# Side-chain swaps in a minibinder for a bacterial cupin

One methionine on a strand of the target, a bacterial cupin type-2 domain-containing protein, meets the starting binder in two ways. Its backbone hydrogen-bonds to a binder loop, while its side chain lies against hydrophobic binder residues.

Target: MEPVNIENLKQFSKEGFRPNIIYMGTRFKIPLICMEDGQFIPPHPSAAGIFYVVEGTAEFTIVGEVKEVGAGSIVIASHGTERGIKAKGRLVVIAFHIT

Starting binder, 86 residues: DLVKKKKIAKLVKEAVKEVKKEKGLTDSELVYKAGVLFAKALDKNGIEVDLNDMDFITSAFAKNAGLPVSDKASVAVQKGMAAEMI

That methionine is target M24. All structures here come from modelling, and every effect on binding is predicted from them rather than measured.

## Q to R at position 78, E to P at position 84

Binder Q78, in helix 4, packs against target I21 and hydrogen-bonds to its backbone. E84, in the binder's tail, bonds through its backbone to target S46. Do these swaps strengthen or weaken the modelled complex?

They are predicted to weaken it, so the starting design stays. P84 keeps its bond and adds one to target H97. R78, however, gives up I21 to lie against target P19 and R18. The lost bond and the neighboring positive charges plausibly both cost something.

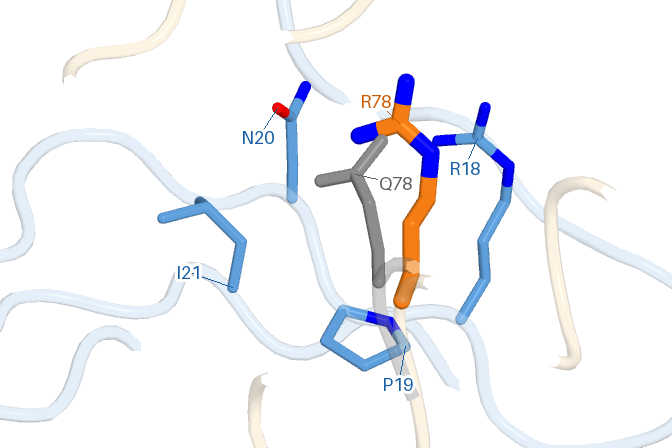
Q to R at position 78 near target R18, P19 and I21, with the old side chain gray, the new one orange and the target blue. Dashes in these pictures mark polar contacts in a single prediction; the text counts only contacts that most of the models share.

## V to Q at position 49, E to D at position 84

Binder V49 is the loop residue that pairs backbones with target M24 and touches its side chain. E84 bonds to target S46. How does this mutant change predicted affinity?

It probably lowers it, and is dropped. Both new residues keep the old contacts, although binder Q78 and K79 lose some packing. Polar glutamine may be a poorer neighbor for methionine than valine is.

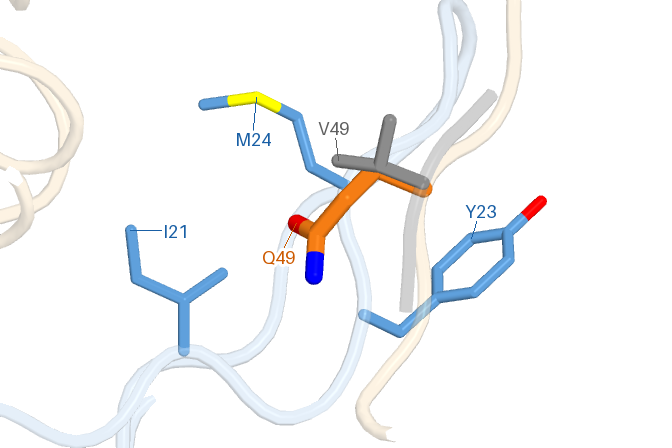
V to Q at position 49, with target I21, Y23 and M24.

## V to I at position 49, K to R at position 79

Binder V49 rests on target M24, and K79, in helix 4, on target F17 and P19. Should this mutant bind less or more avidly than the best design so far?

More avidly, by prediction, and both swaps carry forward. I49 keeps valine's contacts. R79 adds packing against target G16 and hydrogen bonds to S13 and the backbone of G16 and F17. Arginine's broad, donor-rich tip suits exposed carbonyls, which probably helps here.

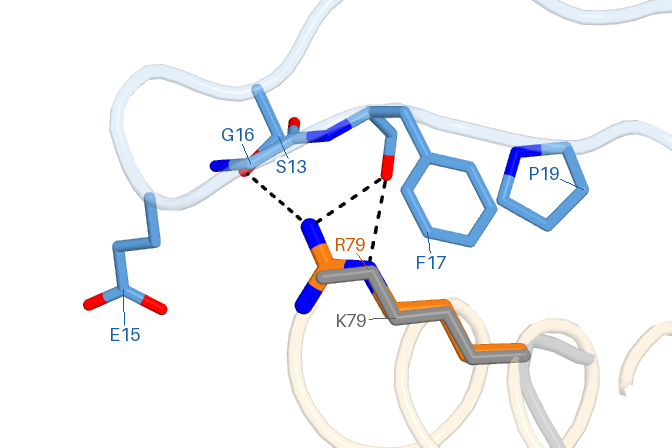
K to R at position 79, with target S13, G16, F17 and P19.

## I to S at position 49, Q to I at position 78

Binder I49 pairs with target M24, and Q78 bonds to the backbone of target I21. Is the predicted result better, worse or a tie?

Worse, so neither swap stays. S49 keeps the pairing but offers little hydrophobic surface. I78 packs against target P19 and I21, yet its side chain cannot hydrogen-bond. Binder D71 also loses its salt bridge to target R18. Any of these could contribute.

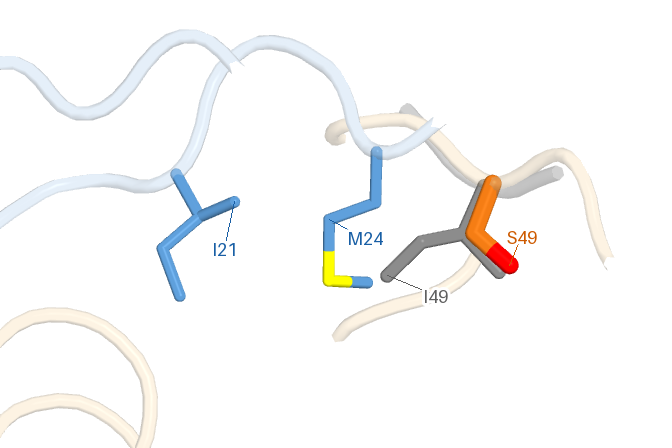
I to S at position 49, with target I21 and M24.

## I to V at position 49, E to D at position 84

Binder I49 sits against target M24, and the backbone of E84 holds target S46. Is there any cause for concern about binding?

No, predicted binding is about the same, and the best design so far stands. The contacts are unchanged too. This suggests that R79 supplied most of the earlier gain, and that glutamine at 49 was the trouble when D84 first appeared.

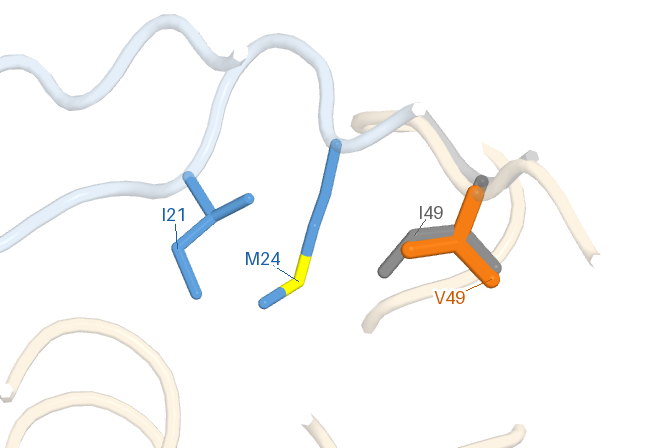
I to V at position 49, with target I21 and M24.

## V to A at position 75, E to N at position 84

Binder V75, in helix 4, packs against target R18, while E84 bonds to target S46. Does this pair tighten or loosen the modelled complex?

It is predicted to tighten it, and both swaps are kept. A75 still touches R18, and the backbone of N84 bonds to target H97 instead of S46. Binder A39 and L42 now reach target M24, though M81 leaves it. A smaller residue at 75 may let the helix settle, but neither swap can be credited alone.

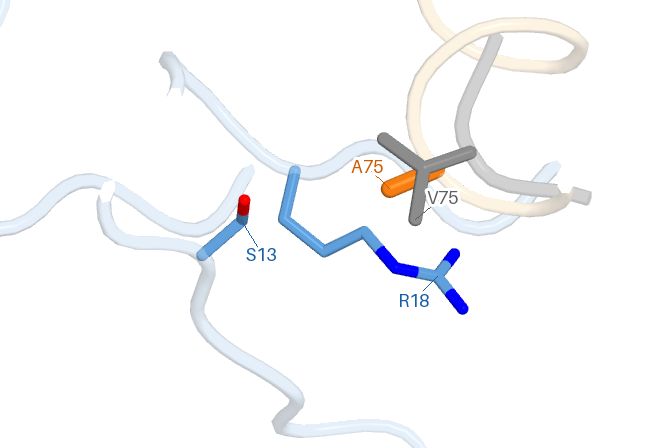
V to A at position 75, with target S13 and R18.

## R to E at position 79, N to Q at position 84

Binder R79 lies along target G16, F17 and P19, bonding to the F17 backbone. N84 bonds to target H97. What happens to predicted affinity?

It falls sharply, and the mutant is discarded. E79 retains only P19, while Q84 loses the bond and merely grazes target S46. A carboxylate cannot donate a hydrogen bond to a carbonyl, which likely explains part of the loss.

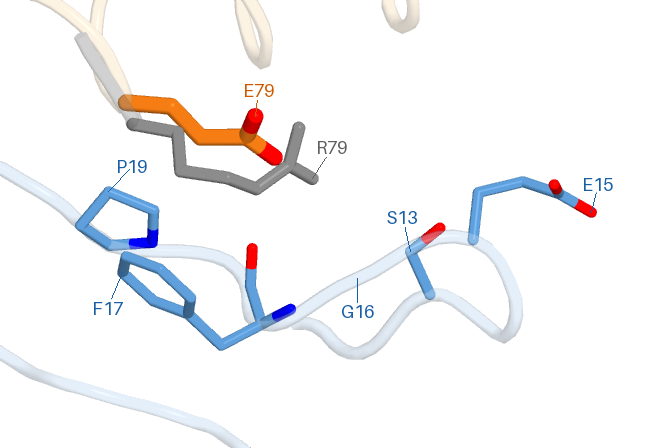
R to E at position 79, with target G16, F17 and P19.

## D to E at position 43, D to P at position 50

Binder D43, in helix 2, forms a salt bridge with target K29. D50, in the loop, touches target M1. Would you expect more or less avid binding?

The prediction is less avid, so both aspartates stay. E43 keeps the bridge and adds packing against K29, and P50 still touches M1. Binder A39 and I49, however, lose their packing against target M24. Perhaps the longer acid or the rigid proline displaces them.

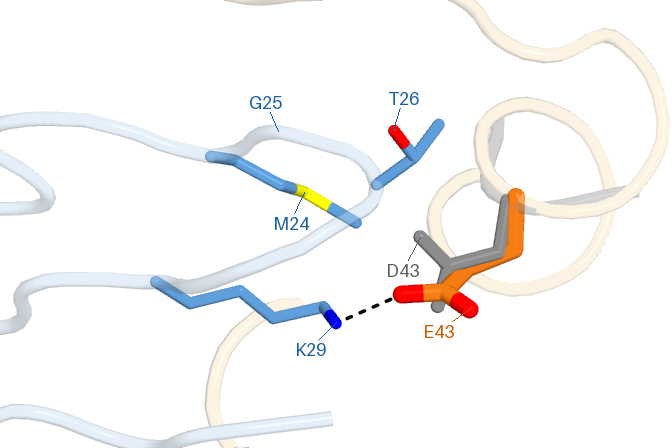
D to E at position 43, with target M24 and K29.

## L to V at position 42, A to E at position 82

Binder L42, in helix 2, leans on target M24, and A82, in helix 4, on target P19. Would you call the modelled mutant better, worse or level?

Far worse, and it is set aside. The shorter V42 hardly reaches M24. E82 pushes among target P19, I21 and P31, while binder M85 loses I21. Burying a charge in that nonpolar patch is probably costly, on top of the lost packing.

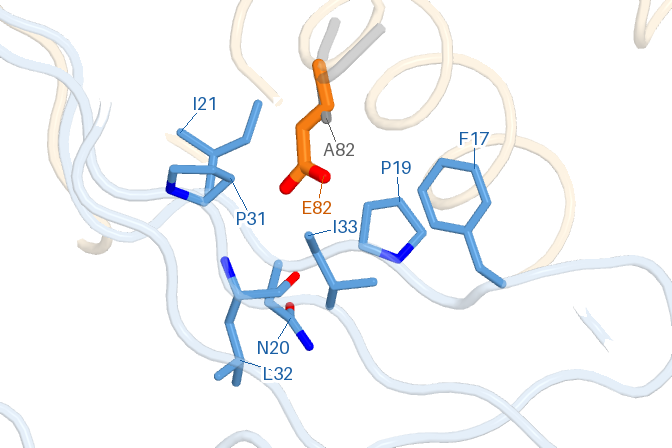
A to E at position 82, with target P19, I21 and P31.

## A to L at position 39, L to Y at position 42

Binder A39 and L42, both in helix 2, touch target M24. Should a designer worry about these swaps?

Yes, binding is predicted to worsen, and they are dropped. L39 trades M24 for target K29. Y42 packs against both and hydrogen-bonds to the backbone of target M24 and G25. The contacts give no clear reason for the decline, though the added bulk may fit poorly.

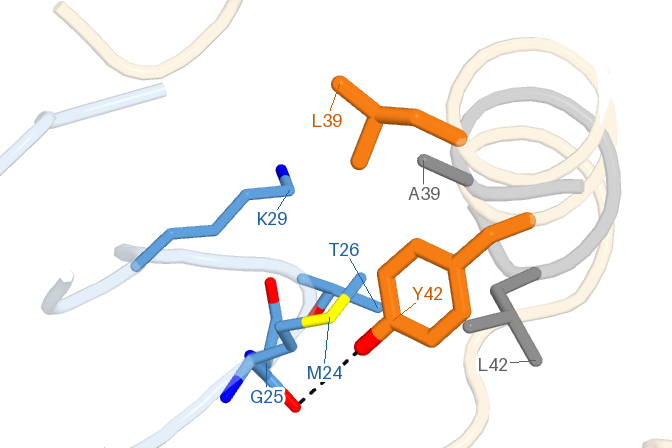
A to L at position 39 and L to Y at position 42, with target M24, G25 and K29.

## L to F at position 51, M to V at position 81

Binder L51, in helix 3, pairs backbones with target I22 and nestles against V4, L9 and I22. Binder M81, in helix 4, touches target I21. Is the modelled complex strengthened or weakened?

Weakened, so neither swap is kept. The phenylalanine preserves the backbone bond but stops packing against I22, while V81 touches both I21 and target M24. A flat ring may suit the aliphatic patch less well than leucine does.

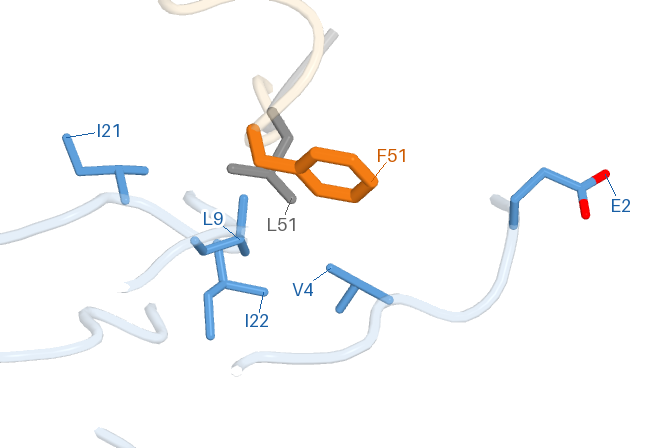
L to F at position 51, with target V4, L9 and I22.

## S to H at position 74, M to N at position 85

Binder S74, in helix 4, only brushes target R18. M85, in the tail, fits among target I21, M24, K29, P31 and H97. How does predicted affinity respond?

It drops steeply, and the mutant is discarded. H74 remains peripheral. N85 gains a backbone bond to H97 but loses I21, M24 and P31. A short polar side chain probably leaves this largely hydrophobic pocket underfilled.

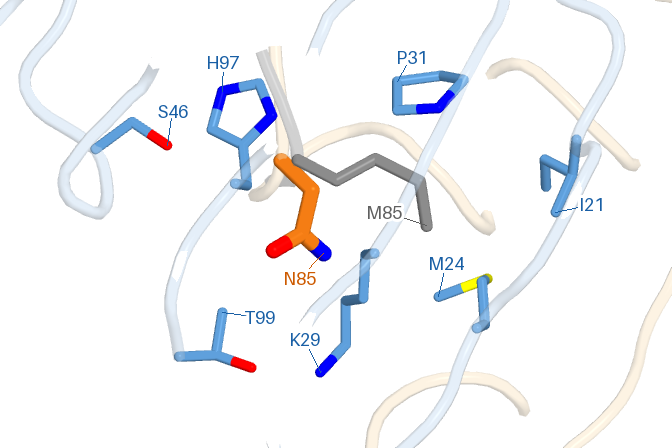
M to N at position 85, with target I21, M24, K29, P31 and H97.

## E to S at position 48, M to L at position 85

Binder E48, in the loop, packs against and hydrogen-bonds to target Y23. M85 fills the pocket beside target I21. Is binding expected to be less or more avid?

Less avid, by prediction, so nothing carries forward. S48 touches Y23 without the bond. L85 keeps most of the pocket and adds a backbone bond to target H97, but misses I21. Methionine's reach may matter, though the lost bond at 48 could also be responsible.

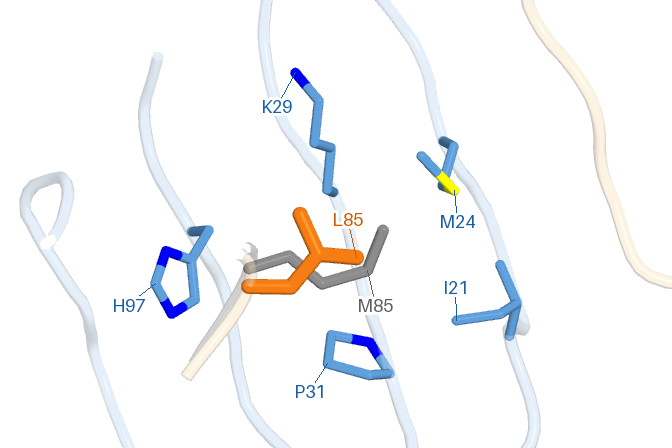
M to L at position 85, with target I21, M24, P31 and H97.

## E to D at position 48, R to I at position 79

Binder E48 bonds to target Y23, and R79 to the backbone of target F17. Does the prediction come out better, worse or even?

Much worse, and the pair is dropped. D48 keeps its bond and adds another to the backbone of target T26. I79, like the earlier glutamate, touches only target P19. The shared pattern points to losing arginine's hold on G16 and F17 as the likely cause.

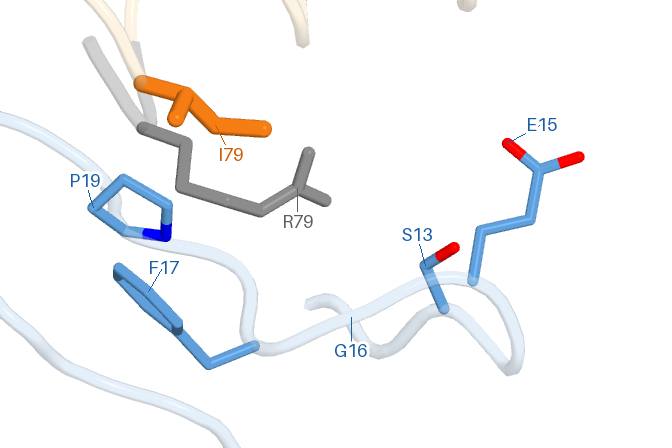
R to I at position 79, with target G16, F17 and P19.

## D to A at position 50, A to K at position 75

Binder D50 touches target M1, and A75 touches target R18. Is concern about binding warranted?

Yes, a large loss is predicted, and neither swap stays. A50 still meets M1. K75 reaches target S13 and lies against R18, where bulk and like charge may both be unwelcome. Binder L51 also loses its packing against target I22, so the loop swap may share the blame.

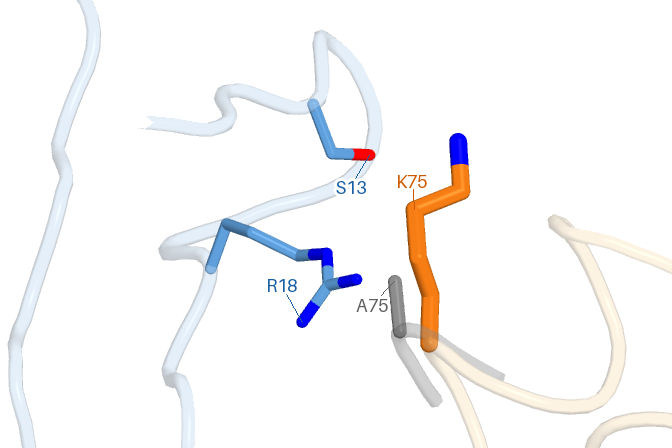
A to K at position 75, with target S13 and R18.

## L to I at position 51, S to N at position 74

Binder L51 rests on target V4, L9 and I22, while S74 skims target R18. Do these swaps strengthen or weaken the modelled complex?

They do neither appreciably, so the best design so far stands. I51 loses V4 but keeps L9 and both kinds of contact with I22. N74 stays at the fringe. Retaining the I22 packing may be why isoleucine is tolerated.

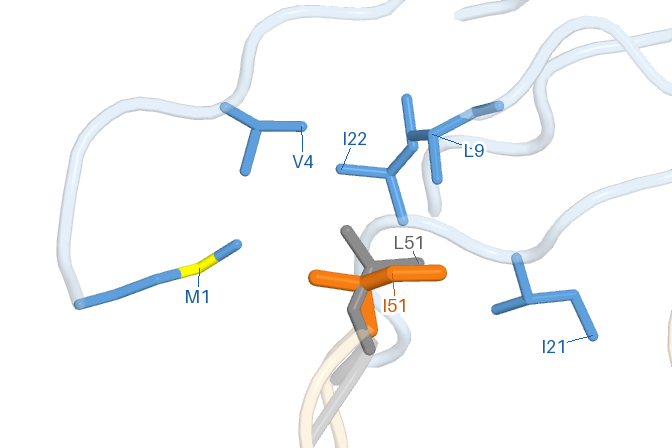
L to I at position 51, with target V4, L9 and I22.

## The resulting design

The best design overall carries V to I at position 49, V to A at position 75, K to R at position 79 and E to N at position 84. Its interface is modelled with confidence, and it is predicted to bind far better than the start.

Final binder: DLVKKKKIAKLVKEAVKEVKKEKGLTDSELVYKAGVLFAKALDKNGIEIDLNDMDFITSAFAKNAGLPVSDKASAAVQRGMAANMI

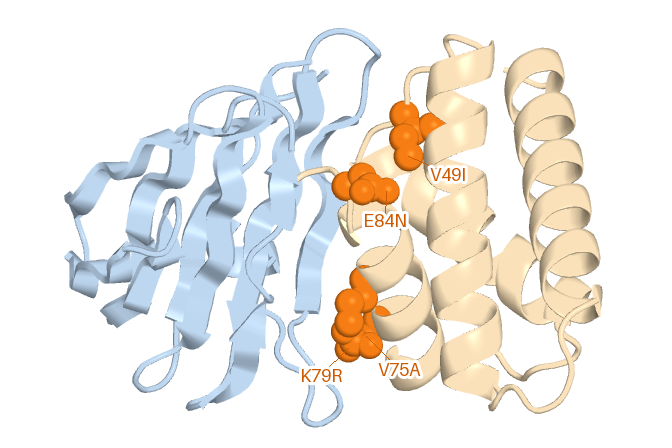
The whole final complex, with the target pale blue, the binder pale orange and the changed side chains as orange spheres.

## What this target wants

Every mutant pairs swaps, so preferences at single positions are inferences. The predictions favor arginine at binder position 79, bonding to the backbone around target F17, and methionine at 85, spanning the pocket from target I21 to H97. They also favor backbone pairing with target M24 and I22, backed by isoleucine or valine at 49 and leucine or isoleucine at 51.

Around this core, they favor alanine at 39 and leucine at 42 against target M24, with alanine at 75 and 82. The favored polar residues are D43 for target K29, E48 for target Y23, Q78 for the target I21 backbone and N84 for target H97. Binder I86, never varied, rests among target F17, I33, I41, H44 and F51.

The predictions discourage positive charge at 75 or 78 beside target R18, an acid at 79 or 82, polar residues at 49 or 85, and replacing D50 with proline or alanine. Aromatic rings at 42 and 51 also appear unfavorable, even when they bring new hydrogen bonds, as tyrosine at 42 does.